Changes to a nanobody directed at a DUF3024 domain-containing protein

The target is a DUF3024 domain-containing protein from Chitinophagaceae.

Target sequence: MCCGKSWVSHRYEQENLNECPFLFLQSMAFTSEQIDSITTLMDVYIAARRPPEHMRAQLDLGWRFDGLSLFIFEIRPQWNDHSVILHHDFAKATWVESKKQWNIYWHRASGKWQVYEPLQWAGNLQRFLLEVTKDPHHCFRG

Starting nanobody, numbered sequentially along the chain: QVQLVETGGGLVQPGGSLRLSCTASGFTFNIEFSTWYRQAPGKQRELVAVIDTKGNGTNYTDSVRGRFTISRDNTKNMVYLQMNSLKPEDTAVYYCNVDLGFSWGQGTQVTVSS

All structures and effects on binding described here come from computation, not from experiment.

The first mutant combines N30Q in CDR1 with N59H in CDR2, and its predicted binding is greatly reduced. In the starting design, binder N30 rests against target K134, while N59 hydrogen bonds to the backbone of target T40 and touches T40 and V44. The mutant cannot be placed reliably on the target. A bulkier histidine may disrupt the hydrogen bond, but the two changes cannot be separated.

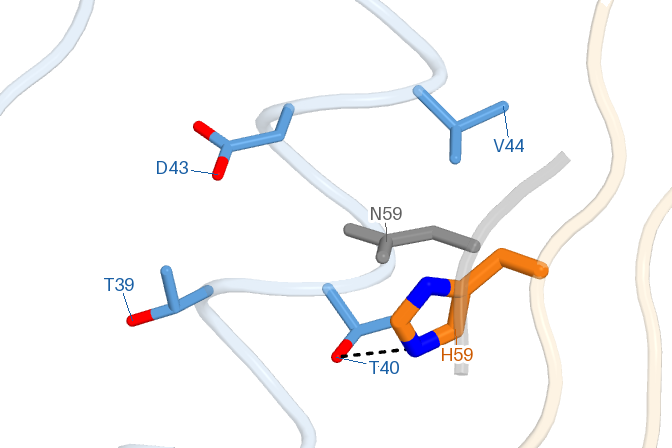
N59H beside target T39, T40, D43 and V44, with the old side chain gray, the new one orange and target residues blue. In every panel, a dashed line is a polar contact in that particular model; some don't hold up in repeat predictions, and the text doesn't count them.

V50I, in CDR2 of the starting design, is expected to reduce affinity sharply. The valine sits against T40, L41 and V44 on a target helix, and with isoleucine no dependable binding arrangement emerges. Both side chains are hydrophobic and branched, so the site probably lacks room for the extra carbon.

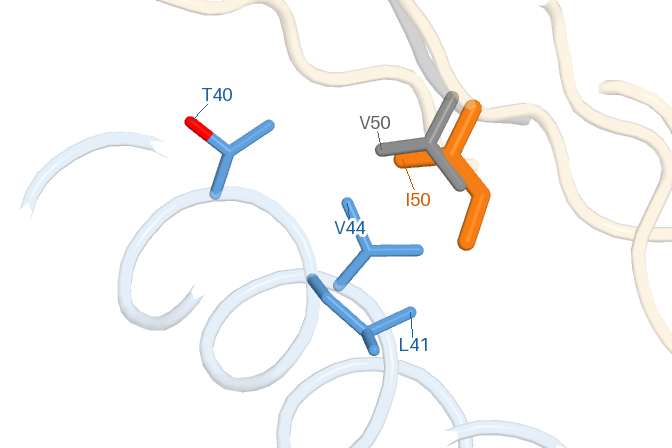
V50I with target T40, L41 and V44.

The mutant carrying N30P and the CDR3 change L100F is expected to be a weaker binder than the starting design. Proline gives up the contact with target K134. F100 retains the leucine's backbone hydrogen bond to target N124 and its packing against Q126 and R127, and adds L130. However, binder E32 loses target L130, and binder F33 loses target L41 and L129. Either change could be responsible for this loosening of CDR1.

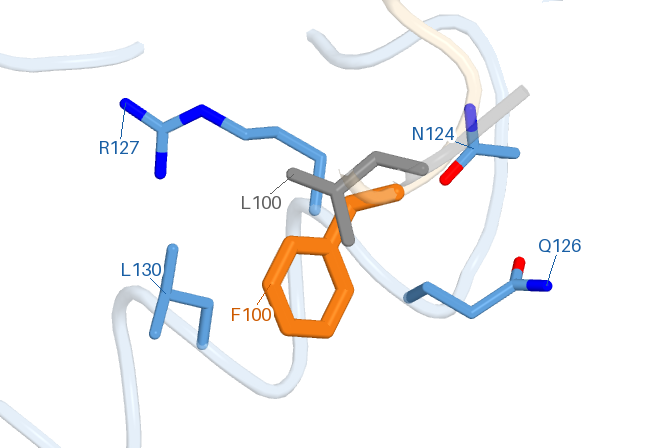
L100F with target N124, Q126, R127 and L130.

G57I, in CDR2, is expected to enhance affinity. The glycine only grazes target V44, whereas isoleucine lies against V44, A47 and A48. These small nonpolar residues form a patch on the helix, and covering it with a hydrophobic side chain plausibly explains the gain. This mutant becomes the running best.

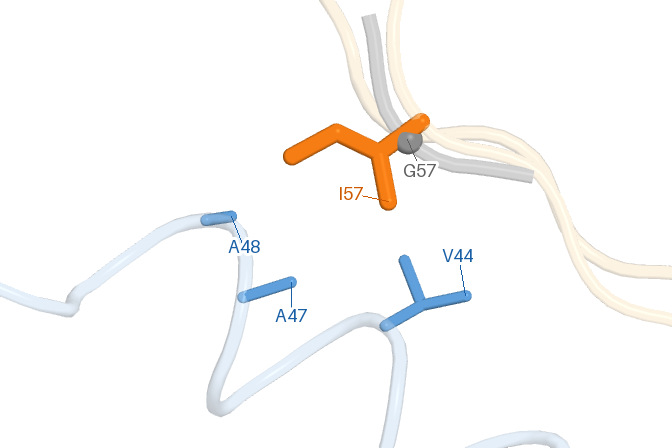
G57I with target V44, A47 and A48.

Adding F33L and N59M greatly reduces predicted binding. In the running best, the ring of binder F33 contacts target L41, V44, Y45, Q126 and L129, bridging two helices, and N59 bonds to the backbone of target T40. The mutant has no credible modelled complex. Leucine offers less surface than the ring and methionine lacks the asparagine amide, so both changes may contribute.

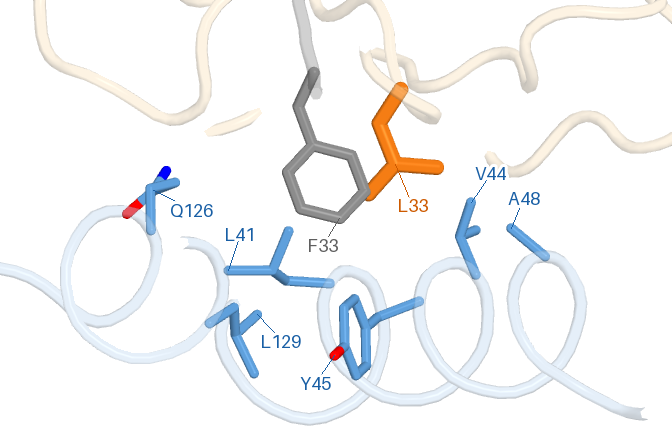
F33L with target L41, V44, Y45, A48, Q126 and L129.

With L100F as the only change to the running best, the nanobody is expected to be a much weaker binder. It shifts on the target: position 100 leaves N124, R127 and L130, forms a backbone hydrogen bond to S37, and contacts T40, L41 and Q126. Binder residues 30 to 32 gain contacts with target Q126 or R127, but binder F33 loses target L129, Y37 loses its hydrogen bond to Q126, and L47 loses S37. In this background, the ring seems to fit only by displacing the established interface.

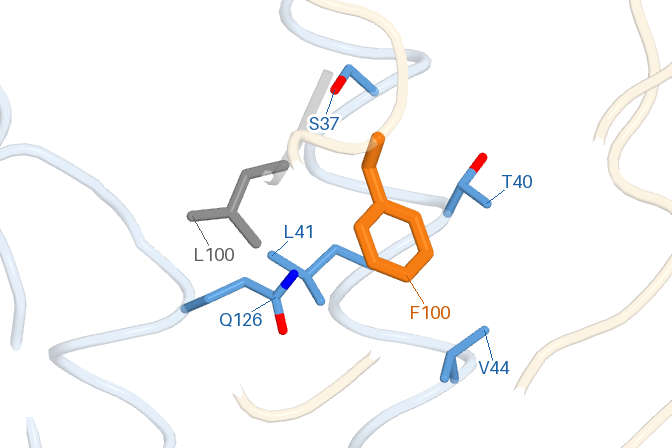
L100F with target S37, T40, L41, V44 and Q126, the two designs superposed.

The pair N59L and G101L is expected to lower affinity substantially. Leucine at 59 has no side-chain group to bond with the backbone of target T40, and leucine at 101 adds bulk to CDR3 where glycine only brushes target N124. No reliable complex results. All three replacements of N59 share this outcome, which suggests that the asparagine matters, although each comes with a second change.

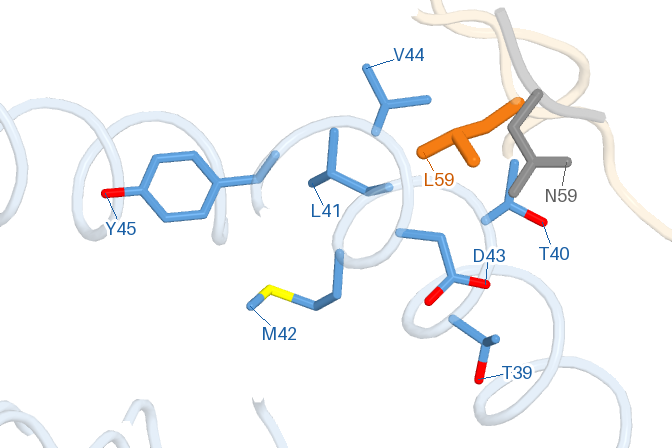
N59L superposed on the earlier design, with target residues T39 to Y45.

For L100N, predicted binding is also greatly reduced. The leucine lies against target Q126, R127 and L130, with its backbone bonded to N124, whereas the mutant's position on the target is uncertain. Asparagine is similar in size but polar, so the likely cost is the loss of nonpolar packing.

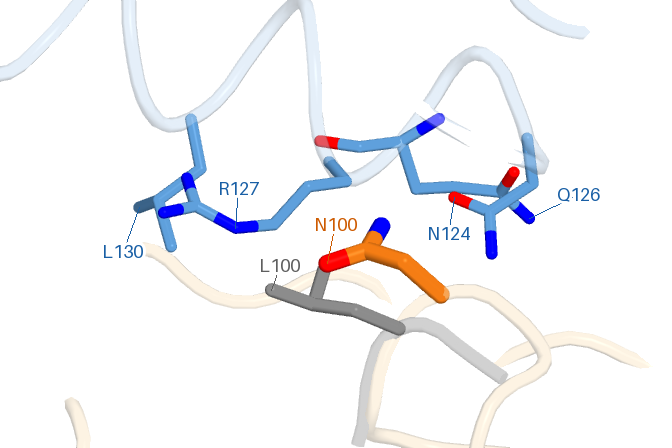
L100N superposed on the earlier design, with target N124, Q126, R127 and L130.

The CDR2 mutant D52A is expected to be a stronger binder. The aspartate makes only marginal contact with target V44, and alanine is similarly marginal against V44 and A48. Removing a charge beside this nonpolar patch may lower the cost of excluding water. Elsewhere, binder T35 replaces Y37 in hydrogen bonding to target Q126, N59 regains contact with target V44, and F33 loses target L41 and L129. The mutant, carrying G57I and D52A, is now the running best.

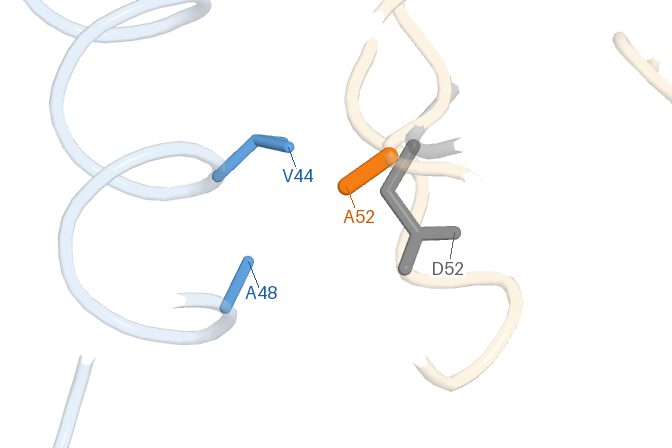
D52A with target V44 and A48.

T58G, also in CDR2, leaves predicted binding essentially unchanged. Threonine and glycine each make only slight contact with target V44. The hydrogen bond to target Q126 returns from binder T35 to Y37, and binder K54 gains target A48 while I57 loses V44. These exchanges appear to balance, and T58 is retained.

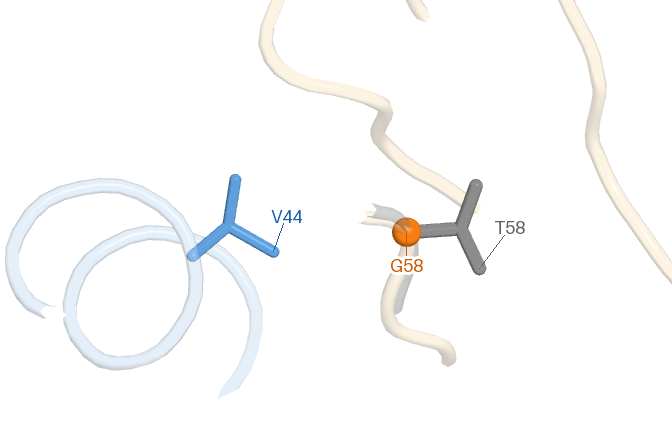
T58G with target V44.

Predicted binding is improved when L100F is combined with F102D in CDR3. In the running best, L100 by now only skims target R127 and L130. F100 instead settles against target L41, Y45, Q126 and L129, a largely hydrophobic site suited to an aromatic ring, which includes the two leucines that binder F33 has vacated. Neither residue at 102 contacts the target consistently. Binder Y37 takes over from T35 in bonding to target Q126, and L47 loses target S37.

Since the earlier L100F mutants are expected to bind more weakly, the ring's value seems to depend on its surroundings. D52A, F102D or both may allow this placement, and neither new change can be credited alone. Both are carried into the running best.

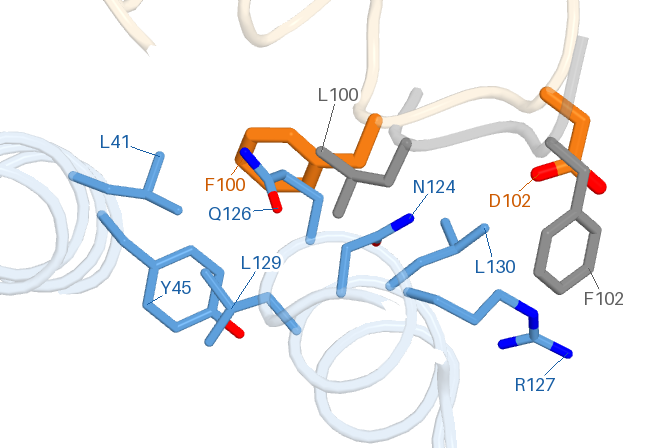
L100F and F102D with target L41, Y45, N124, Q126, R127, L129 and L130.

F29E, in CDR1, is expected to have little effect on affinity. Neither side chain makes a lasting contact with the target, which probably explains why exchanging an aromatic ring for a charge matters so little. The change is not kept.

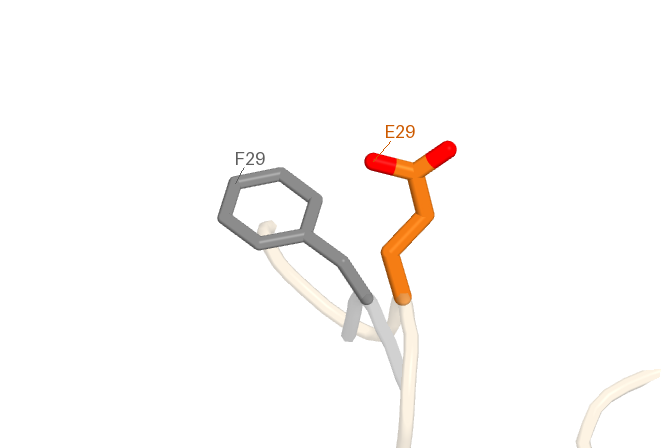
F29E, with no target residue near enough to be drawn.

V50Q is expected to reduce affinity. Glutamine keeps the valine's contacts with target L41 and V44 but loses T40, and binder N59 loses its hydrogen bond to the T40 backbone. Together with V50I, this suggests a tight site that accommodates valine better than a larger side chain, whether polar or not. V50 stays.

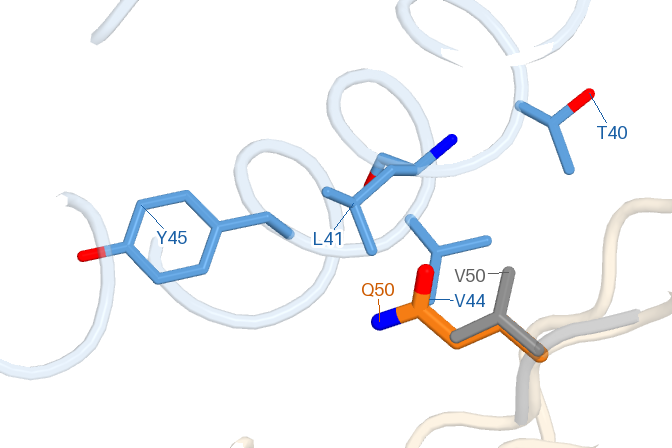
V50Q with target T40, L41, V44 and Y45.

With K54R in CDR2, predicted binding is about the same. Lysine makes only glancing contact with target A48 and R50, while arginine hydrogen bonds to the backbone of both. These bonds lie where the helix gives way to a loop and may simply replace bonds to water. The running best keeps K54.

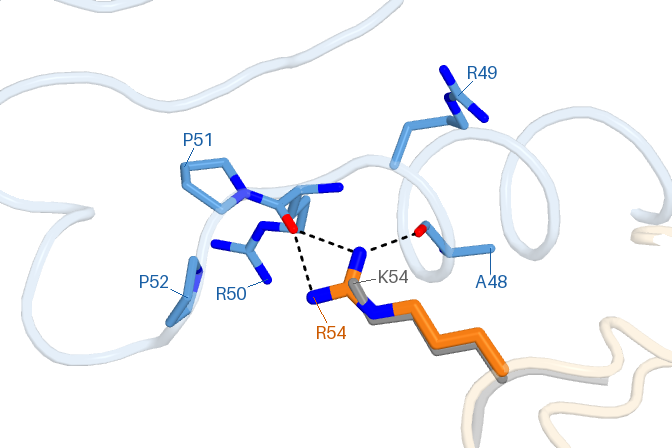
K54R with target A48, R49, R50, P51 and P52.

The G101I mutant is expected to bind about as well as the running best. Glycine has no persistent target contact, and isoleucine just reaches target Q126 and L130, while binder K54 gains a hydrogen bond to the backbone of target R50. The added side chain probably buries too little surface to help, and it is not adopted.

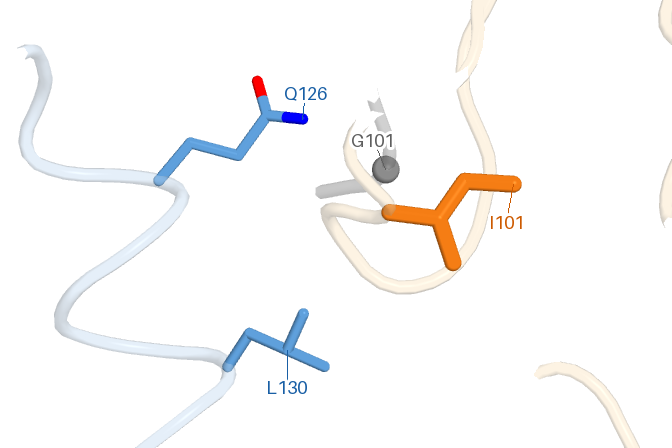
G101I with target Q126 and L130.

D99N, in CDR3, produces no clear difference in predicted binding. Aspartate and asparagine both lie at the fringe of target L130, so the charge here appears to contribute little. The running best is unchanged.

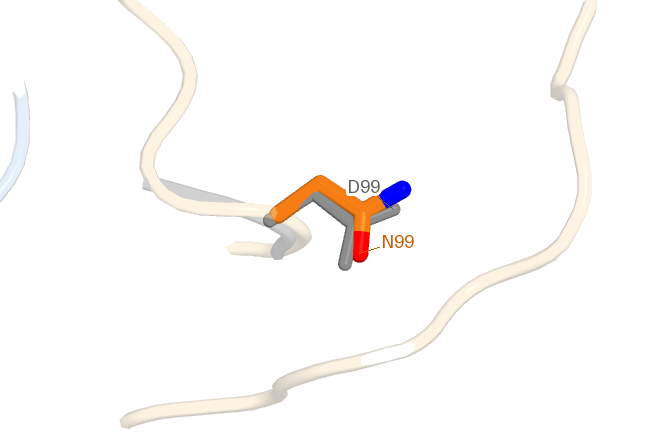
D99N, with no target residue near enough to be drawn.

The best design overall carries D52A, G57I, L100F and F102D. It is expected to be a much stronger binder than the starting nanobody, and its interface is modelled with confidence.

Final sequence: QVQLVETGGGLVQPGGSLRLSCTASGFTFNIEFSTWYRQAPGKQRELVAVIATKGNITNYTDSVRGRFTISRDNTKNMVYLQMNSLKPEDTAVYYCNVDFGDSWGQGTQVTVSS

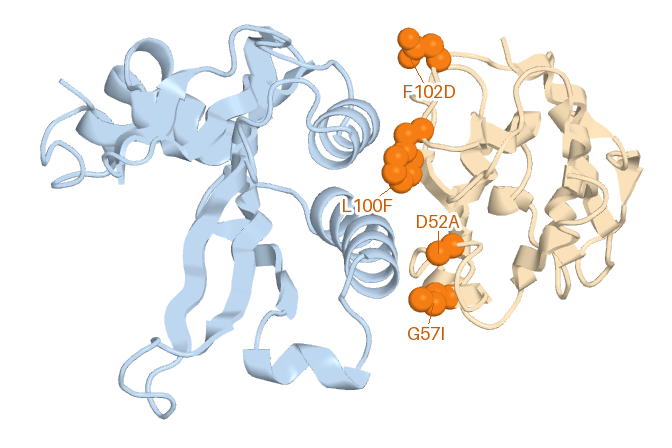
The final complex, with the target pale blue, the binder pale orange and the side chains that differ from the start shown as orange spheres.

For this target, the predictions favor nonpolar coverage of the helix face running through T40, L41, V44, Y45, A47 and A48, together with the neighboring Q126 and L129. On the binder, this means a compact valine at 50, a hydrophobic isoleucine at 57 and a small, uncharged residue at 52, with L47 against target T40 and L41 and an aromatic F33 against target V44, Y45 and A48. Position 100 is best kept hydrophobic, and phenylalanine is favored there only in the design that also has A52 and D102.

Polar contacts surround this core. Binder N59 bonds to the backbone of target T40, Y37 bonds to target Q126, and E32 forms a salt bridge with target R49. The backbones of binder Y60 and D62 bond to target T40 and D36, respectively, with T61 packed against both. Of these positions only 59 is varied, so the importance of the others is inferred from the structures.

The predictions argue against enlarging V50 or placing a polar residue at 100 and, less firmly because the changes come in pairs, against replacing N59 or shrinking F33. The single changes tried at binder positions 29, 54, 58, 99 and 101 offer no predicted gain, even when they add hydrogen bonds at the edge of the interface.